Scientist: The target is the innate immune adaptor MyD88: MLPLAALNMRVRRRLSLFLNVRTQVAADWTALAEEMDFEYLEIRQLETQADPTGRLLDAWQGRPGASVGRLLELLTKLGRDDVLLELGPSIEEDCQKYIAAALEHHHHHH

The starting design is a 76-residue minibinder: MIRFYDIELGPNFRAFIKISKRGDRSTGILLFERRTPSGEWVLTIRIFERTGATLEELLAIVLAELARLIEEARRQ

Predicted structure:
Amino acid sequence: MLPLAALNMRVRRRLSLFLNVRTQVAADWTALAEEMDFEYLEIRQLETQADPTGRLLDAWQGRPGASVGRLLELLTKLGRDDVLLELGPSIEEDCQKYIAAALEHHHHHH
Amino acid sequence: MIRFYDIELGPNFRAFIKISKRGDRSTGILLFERRTPSGEWVLTIRIFERTGATLEELLAIVLAELARLIEEARRQ
């Protein structure tokens, strides 16, 4: 499973723009945190942060099952297909670059 | 109407599919994961939108793309 570290800062900032906005009609970072099994008090602590989506992803990254694929499944289940539509190509590109960098760093000198 | 499919295609392939219809707009999402020889997972994302399609027609389109991705992965 691809780690969240594969996502570059541009993608992470755009995730925050989508999910930091609190609405009553669309799932936000708090709904995502609930799906990630964060407890009420943990969510309340994150709520005090300037970028709660960013801090949520940082906290989740150290937990079992955290991955780019799982993040996208959760967003899809939450009805946030708009995030996938807007960021999917960028996420795919970041993941491809991450894997390519890990495997091919010496081949370009052959 | 919304349907989810979580498909494990052996040890090296996994697929997650969501299809939905609202009004006459049908939307599909395919998350395809394949395992590299090094043991890392590559993620491919495909989004499908069709006006006037039934969920069955949309699912057929999504499954055809999944089959294509599996075939492409096997050739590598």

Where do they meet?

Colleague: The binder's four strands lie against a mostly helical face of MyD88, which includes hydrophobic L72, L84, L85, I91 and I99 and charged E73, K77, D81 and E92. All structures and outcomes here are computed, with nothing measured in an assay.

Scientist: Each trial mutates the best binder so far, the parent sequence. What does I29->H do, on strand 3?

Colleague: It is expected to reduce affinity sharply. I29 rests against the target's D81 and L84, and with histidine the model cannot place the binder confidently. A polar ring probably suits that leucine poorly.

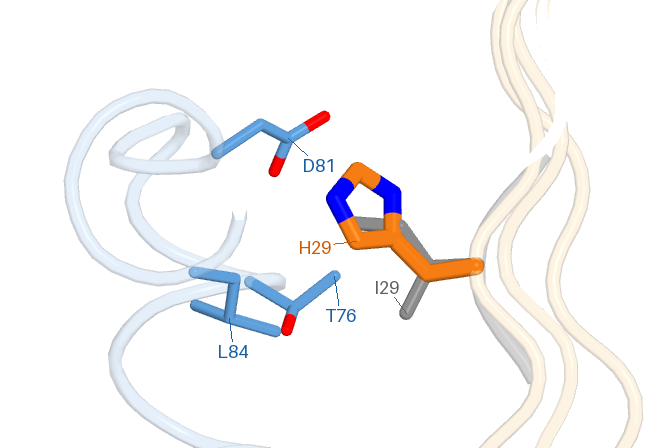
I29->H overlaid on the parent pose near T76, D81 and L84, with the old side chain gray, the new one orange and target residues blue. Throughout, dashed lines are the polar contacts of just the one model drawn; a bond that most other predictions lack is treated as absent in the text.

Scientist: And S38->E, in a loop?

Colleague: That is computed to be favorable, and it joins the parent sequence. Serine only grazes the target's L103, while glutamate settles against it. The gain probably comes from length, since no charge pairing appears.

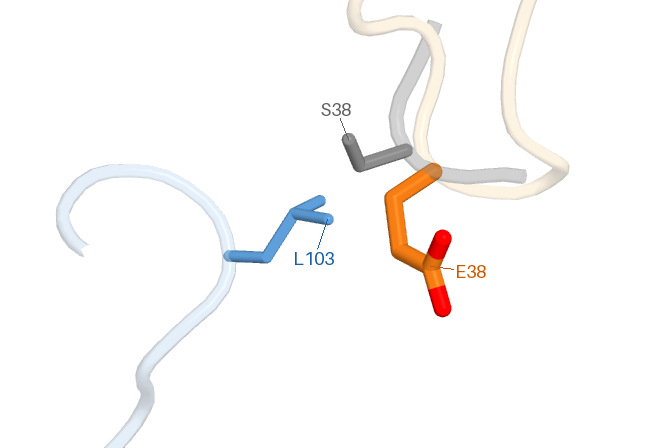
S38->E beside target L103.

Scientist: What about E33->Y + E38->I, on strand 3 and that loop?

Colleague: The pair is expected to enhance affinity, so both carry forward. E33 sits near the target's E73, a likely repulsion. Tyrosine instead hydrogen bonds to E73 and the backbone of G69, and leans on M1 and G69. Isoleucine extends the loop's contact from L103 to the target's A102 and H106. Both look useful, but the trial cannot divide the credit.

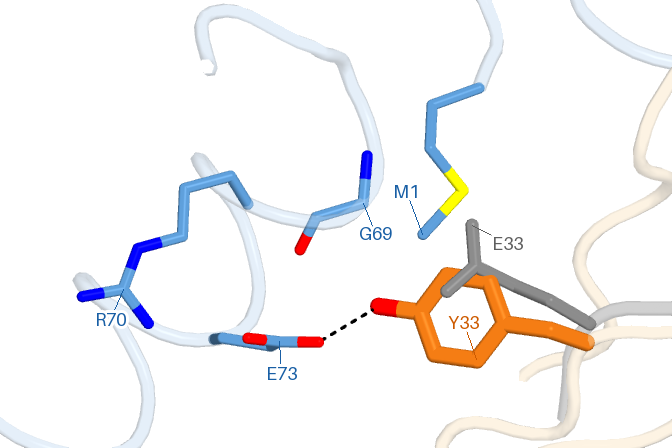
E33->Y among target M1, G69, R70 and E73.

Scientist: How does I45->R fare, on strand 4?

Colleague: It is computed to be strongly unfavorable. I45 nestles among the target's L72, G88, I91 and E92, with a backbone hydrogen bond to E92. Arginine leaves the binding mode uncertain, presumably because this largely nonpolar patch cannot accommodate a long, charged side chain.

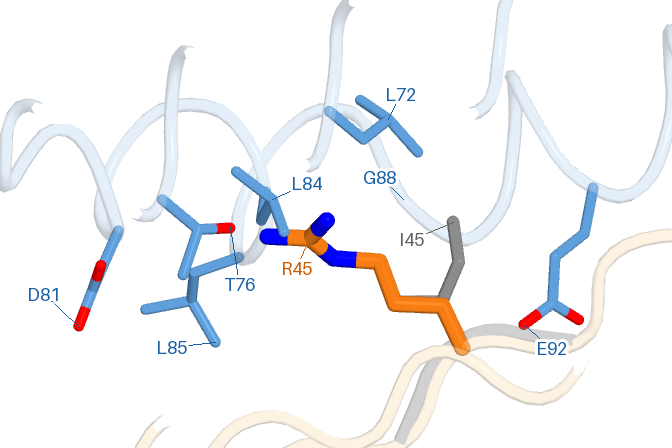
I45->R overlaid on the parent pose near target L72, L84, G88 and E92.

Scientist: What happens with Y33->L?

Colleague: Affinity is expected to fall steeply. Leucine keeps no consistent contact, giving up tyrosine's hold on the target's M1, G69 and E73, though binder L43 now meets target L72. Removing the original negative charge seems insufficient: the ring's reach and its hydroxyl probably matter.

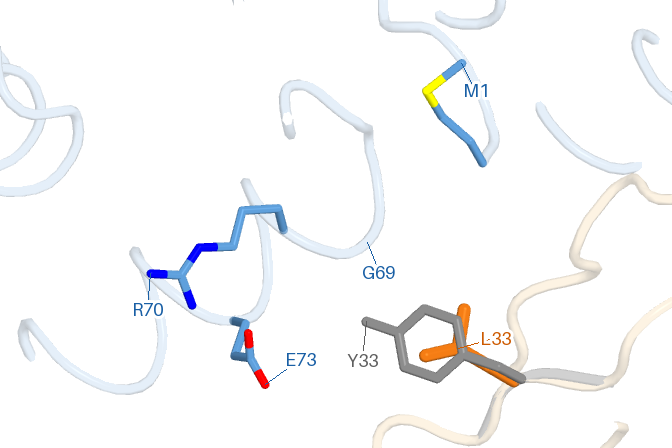
Y33->L near target M1, G69, R70 and E73.

Scientist: And I45->D?

Colleague: A large reduction in affinity is expected, and no reliable complex emerges. Aspartate would put a carboxylate where isoleucine covers the target's L72 and I91, close to acidic E92. With both charges disfavored, the position appears to need hydrophobic packing.

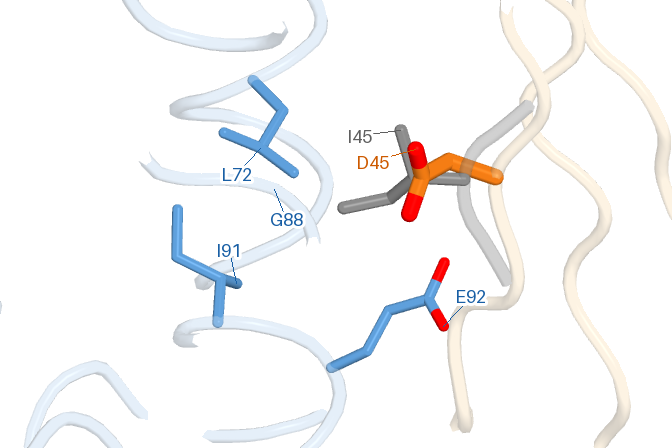
I45->D overlaid on the parent pose near target L72, G88, I91 and E92.

Scientist: What does E40->S do, on strand 4?

Colleague: It is computed to be very unfavorable. Glutamate lies along the target's I99, which serine hardly reaches. Its carbon chain may supply useful packing, although that one contact does not fully explain so large a drop.

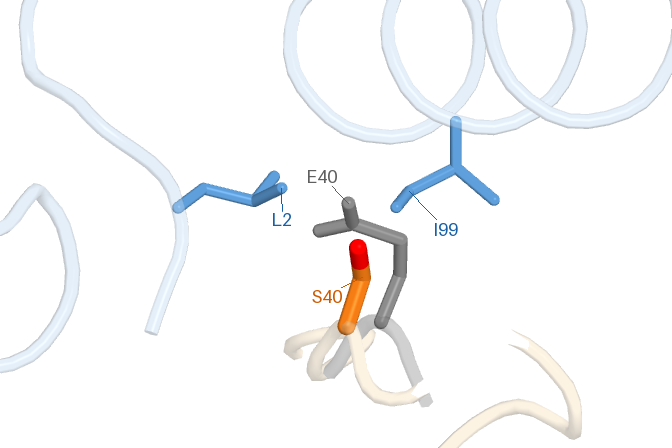
E40->S near target L2 and I99.

Scientist: How about L31->K, on strand 3?

Colleague: This is expected to reduce affinity greatly. Leucine presses against the target's L72 and E73, and with lysine the binder's placement becomes doubtful. Lysine could in principle pair with E73, but burying its charge beside L72 probably costs more.

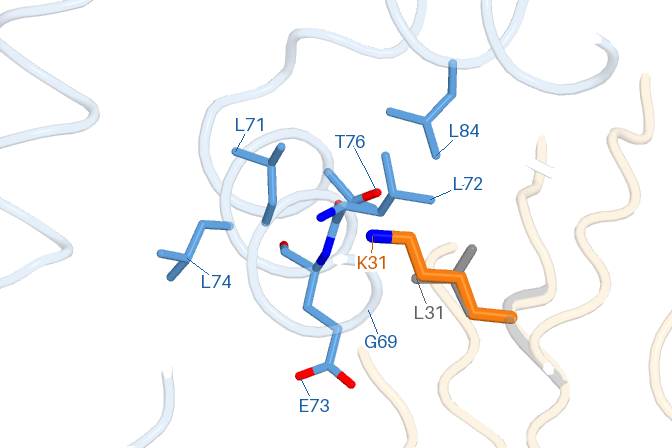
L31->K overlaid on the parent pose near target G69, L72, E73 and T76.

Scientist: And F16->Y + Y33->H, on strands 2 and 3?

Colleague: Together they are computed to be unfavorable. Y16 retains phenylalanine's contacts with the target's E73 and T76 but loses K77. H33 still touches G69 and hydrogen bonds to E73, but loses M1 and the bond to the G69 backbone. Binder L43 gains contact with target L72, yet either mutation, or both, could account for the net loss.

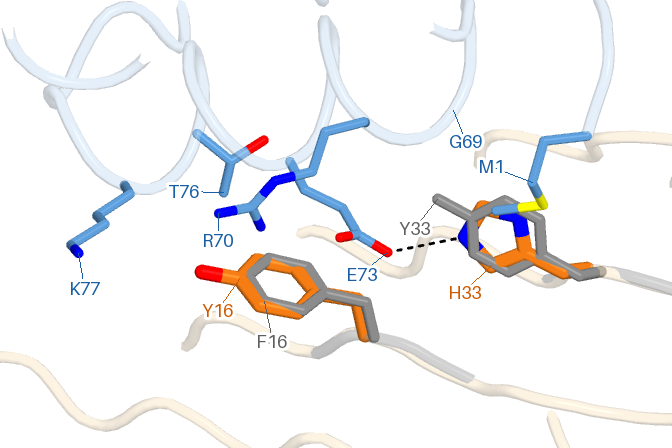
F16->Y + Y33->H near target M1, G69, E73, T76 and K77.

Scientist: What is the outcome for K18->H, on strand 2?

Colleague: Much weaker affinity is expected. Lysine lies against the target's T76, hydrogen bonds to its backbone and forms a salt bridge with D81. Histidine still touches T76 but offers only a hydrogen bond to D81, and binder F16 loses T76. Being shorter and mostly neutral, it probably cannot serve both partners as lysine does.

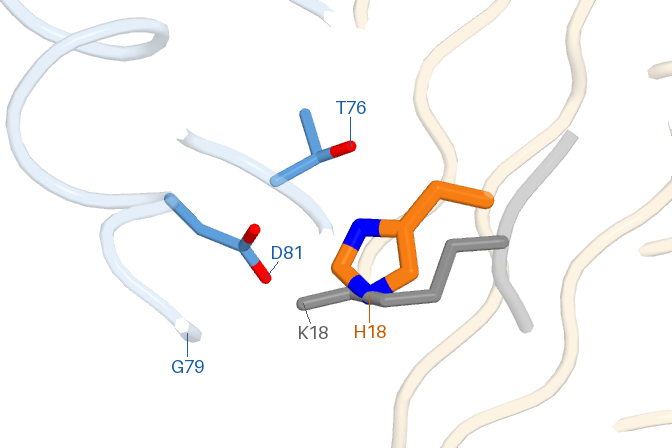
K18->H near target T76, G79 and D81.

Scientist: What about T27->V + I29->R, both on strand 3?

Colleague: The combination is computed to be highly unfavorable, and it yields no trustworthy arrangement. In the parent, T27 only brushes the target's D81, while I29 covers T76, D81 and L84. The earlier histidine result makes losing I29 the likelier cause, but the valine's effect is not isolated.

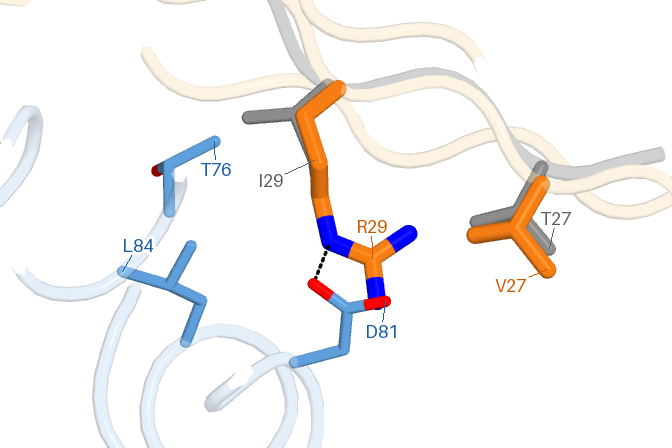
T27->V + I29->R near target T76, D81 and L84.

Scientist: And F4->R + L43->F, on strands 1 and 4?

Colleague: They are expected to reduce affinity severely, and the model cannot settle on a pose. F4 rests on the target's K77, where arginine would bring like charges together. L43 lightly touches the target's V68, G69, L72 and E92, and phenylalanine might crowd them. Either could be responsible.

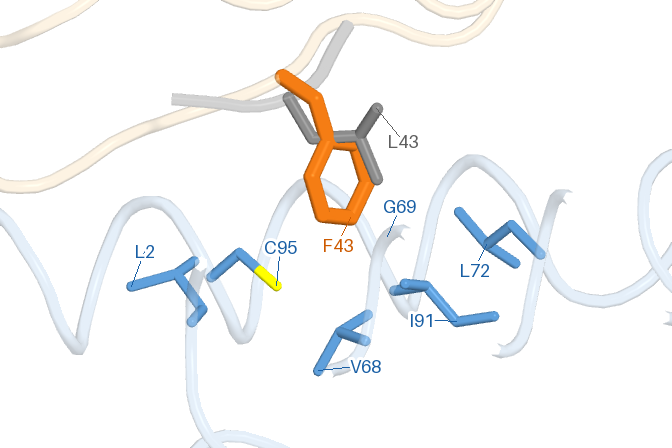
L43->F near target V68, G69, L72 and I91.

Scientist: How does R14->Q turn out, on strand 2?

Colleague: It is computed to be markedly unfavorable. Arginine forms a salt bridge with the target's E73, whereas the shorter, neutral glutamine makes no lasting contact. That suggests the charge pair is important.

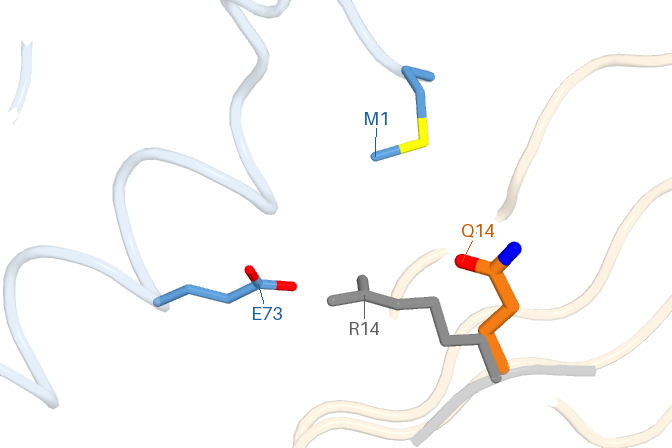
R14->Q near target M1 and E73.

Scientist: What does T44->R do, on strand 4?

Colleague: It is expected to enhance affinity, and the parent sequence takes it on. Threonine scarcely reaches the target's E92, but arginine forms a salt bridge with it, as binder R46 also does. Neighboring side chains on a strand point opposite ways, which may explain why arginine suits position 44 but not 45.

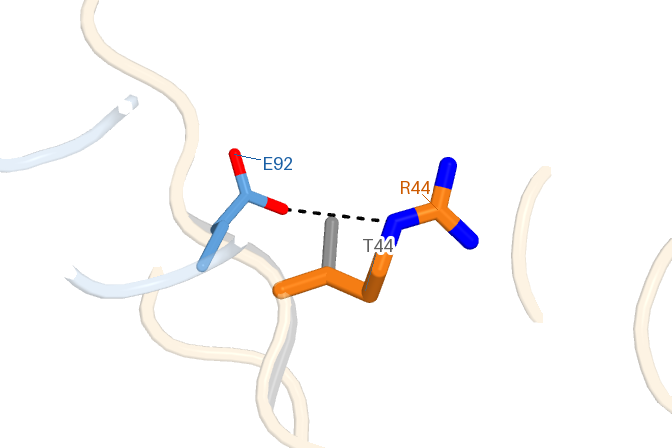
T44->R beside target E92.

Scientist: And L59->E, in the binder's helix?

Colleague: Affinity is expected to stay about the same, so leucine remains. Neither residue engages the target consistently, which probably explains the indifference.

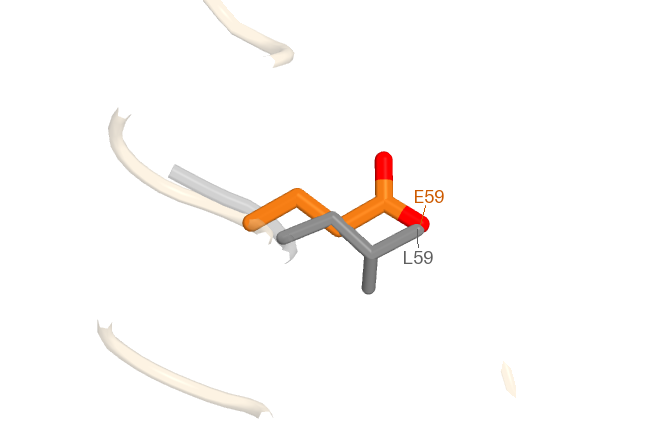
L59->E, with no target residue close enough to be drawn.

Scientist: What about I47->E, on strand 4?

Colleague: That is computed to be heavily unfavorable. Isoleucine sits against the target's L84 and L85, and glutamate leaves the docking unresolved. A carboxylate against two leucines would probably shed water with nothing to compensate.

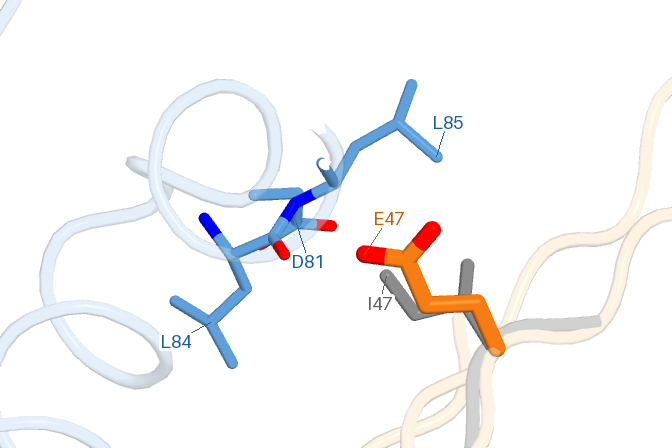
I47->E overlaid on the parent pose near target D81, L84 and L85.

Scientist: Which design comes out best overall?

Colleague: The one carrying E33->Y + S38->I + T44->R. It has a confidently modelled interface and is expected to bind far better than the start: MIRFYDIELGPNFRAFIKISKRGDRSTGILLFYRRTPIGEWVLRIRIFERTGATLEELLAIVLAELARLIEEARRQ

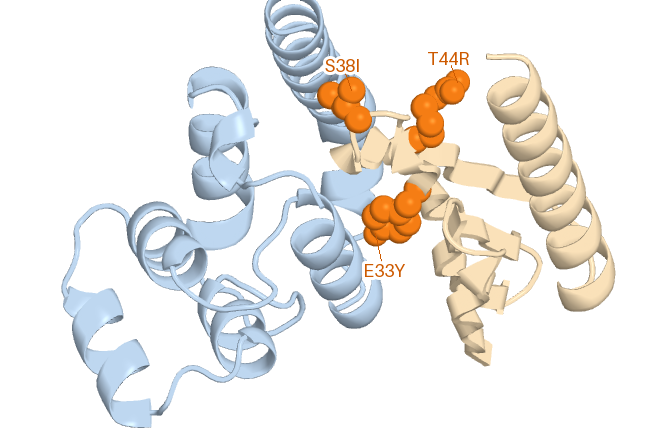
The final complex, with the target pale blue, the binder pale orange and side chains that differ from the start as orange spheres.

Scientist: So what does this target want from a binder?

Colleague: The predictions favor a hydrophobic center, with binder I29, L31, I45 and I47 covering the target's L72, L84, L85 and I91. Around it, they favor long, positive side chains facing the target's acids: R14 to E73, K18 to D81, and R44 and R46 to E92.

They also favor tyrosine at binder position 33, which both packs and hydrogen bonds, and enough length at 38 and 40 to reach the target's L103 and I99. Binder F4 and F16 are best kept against target K77, though each changes only in a paired trial.

The main things to avoid, by these predictions, are charged or polar side chains in the hydrophobic center and shorter replacements that give up a salt bridge or contact at its edge.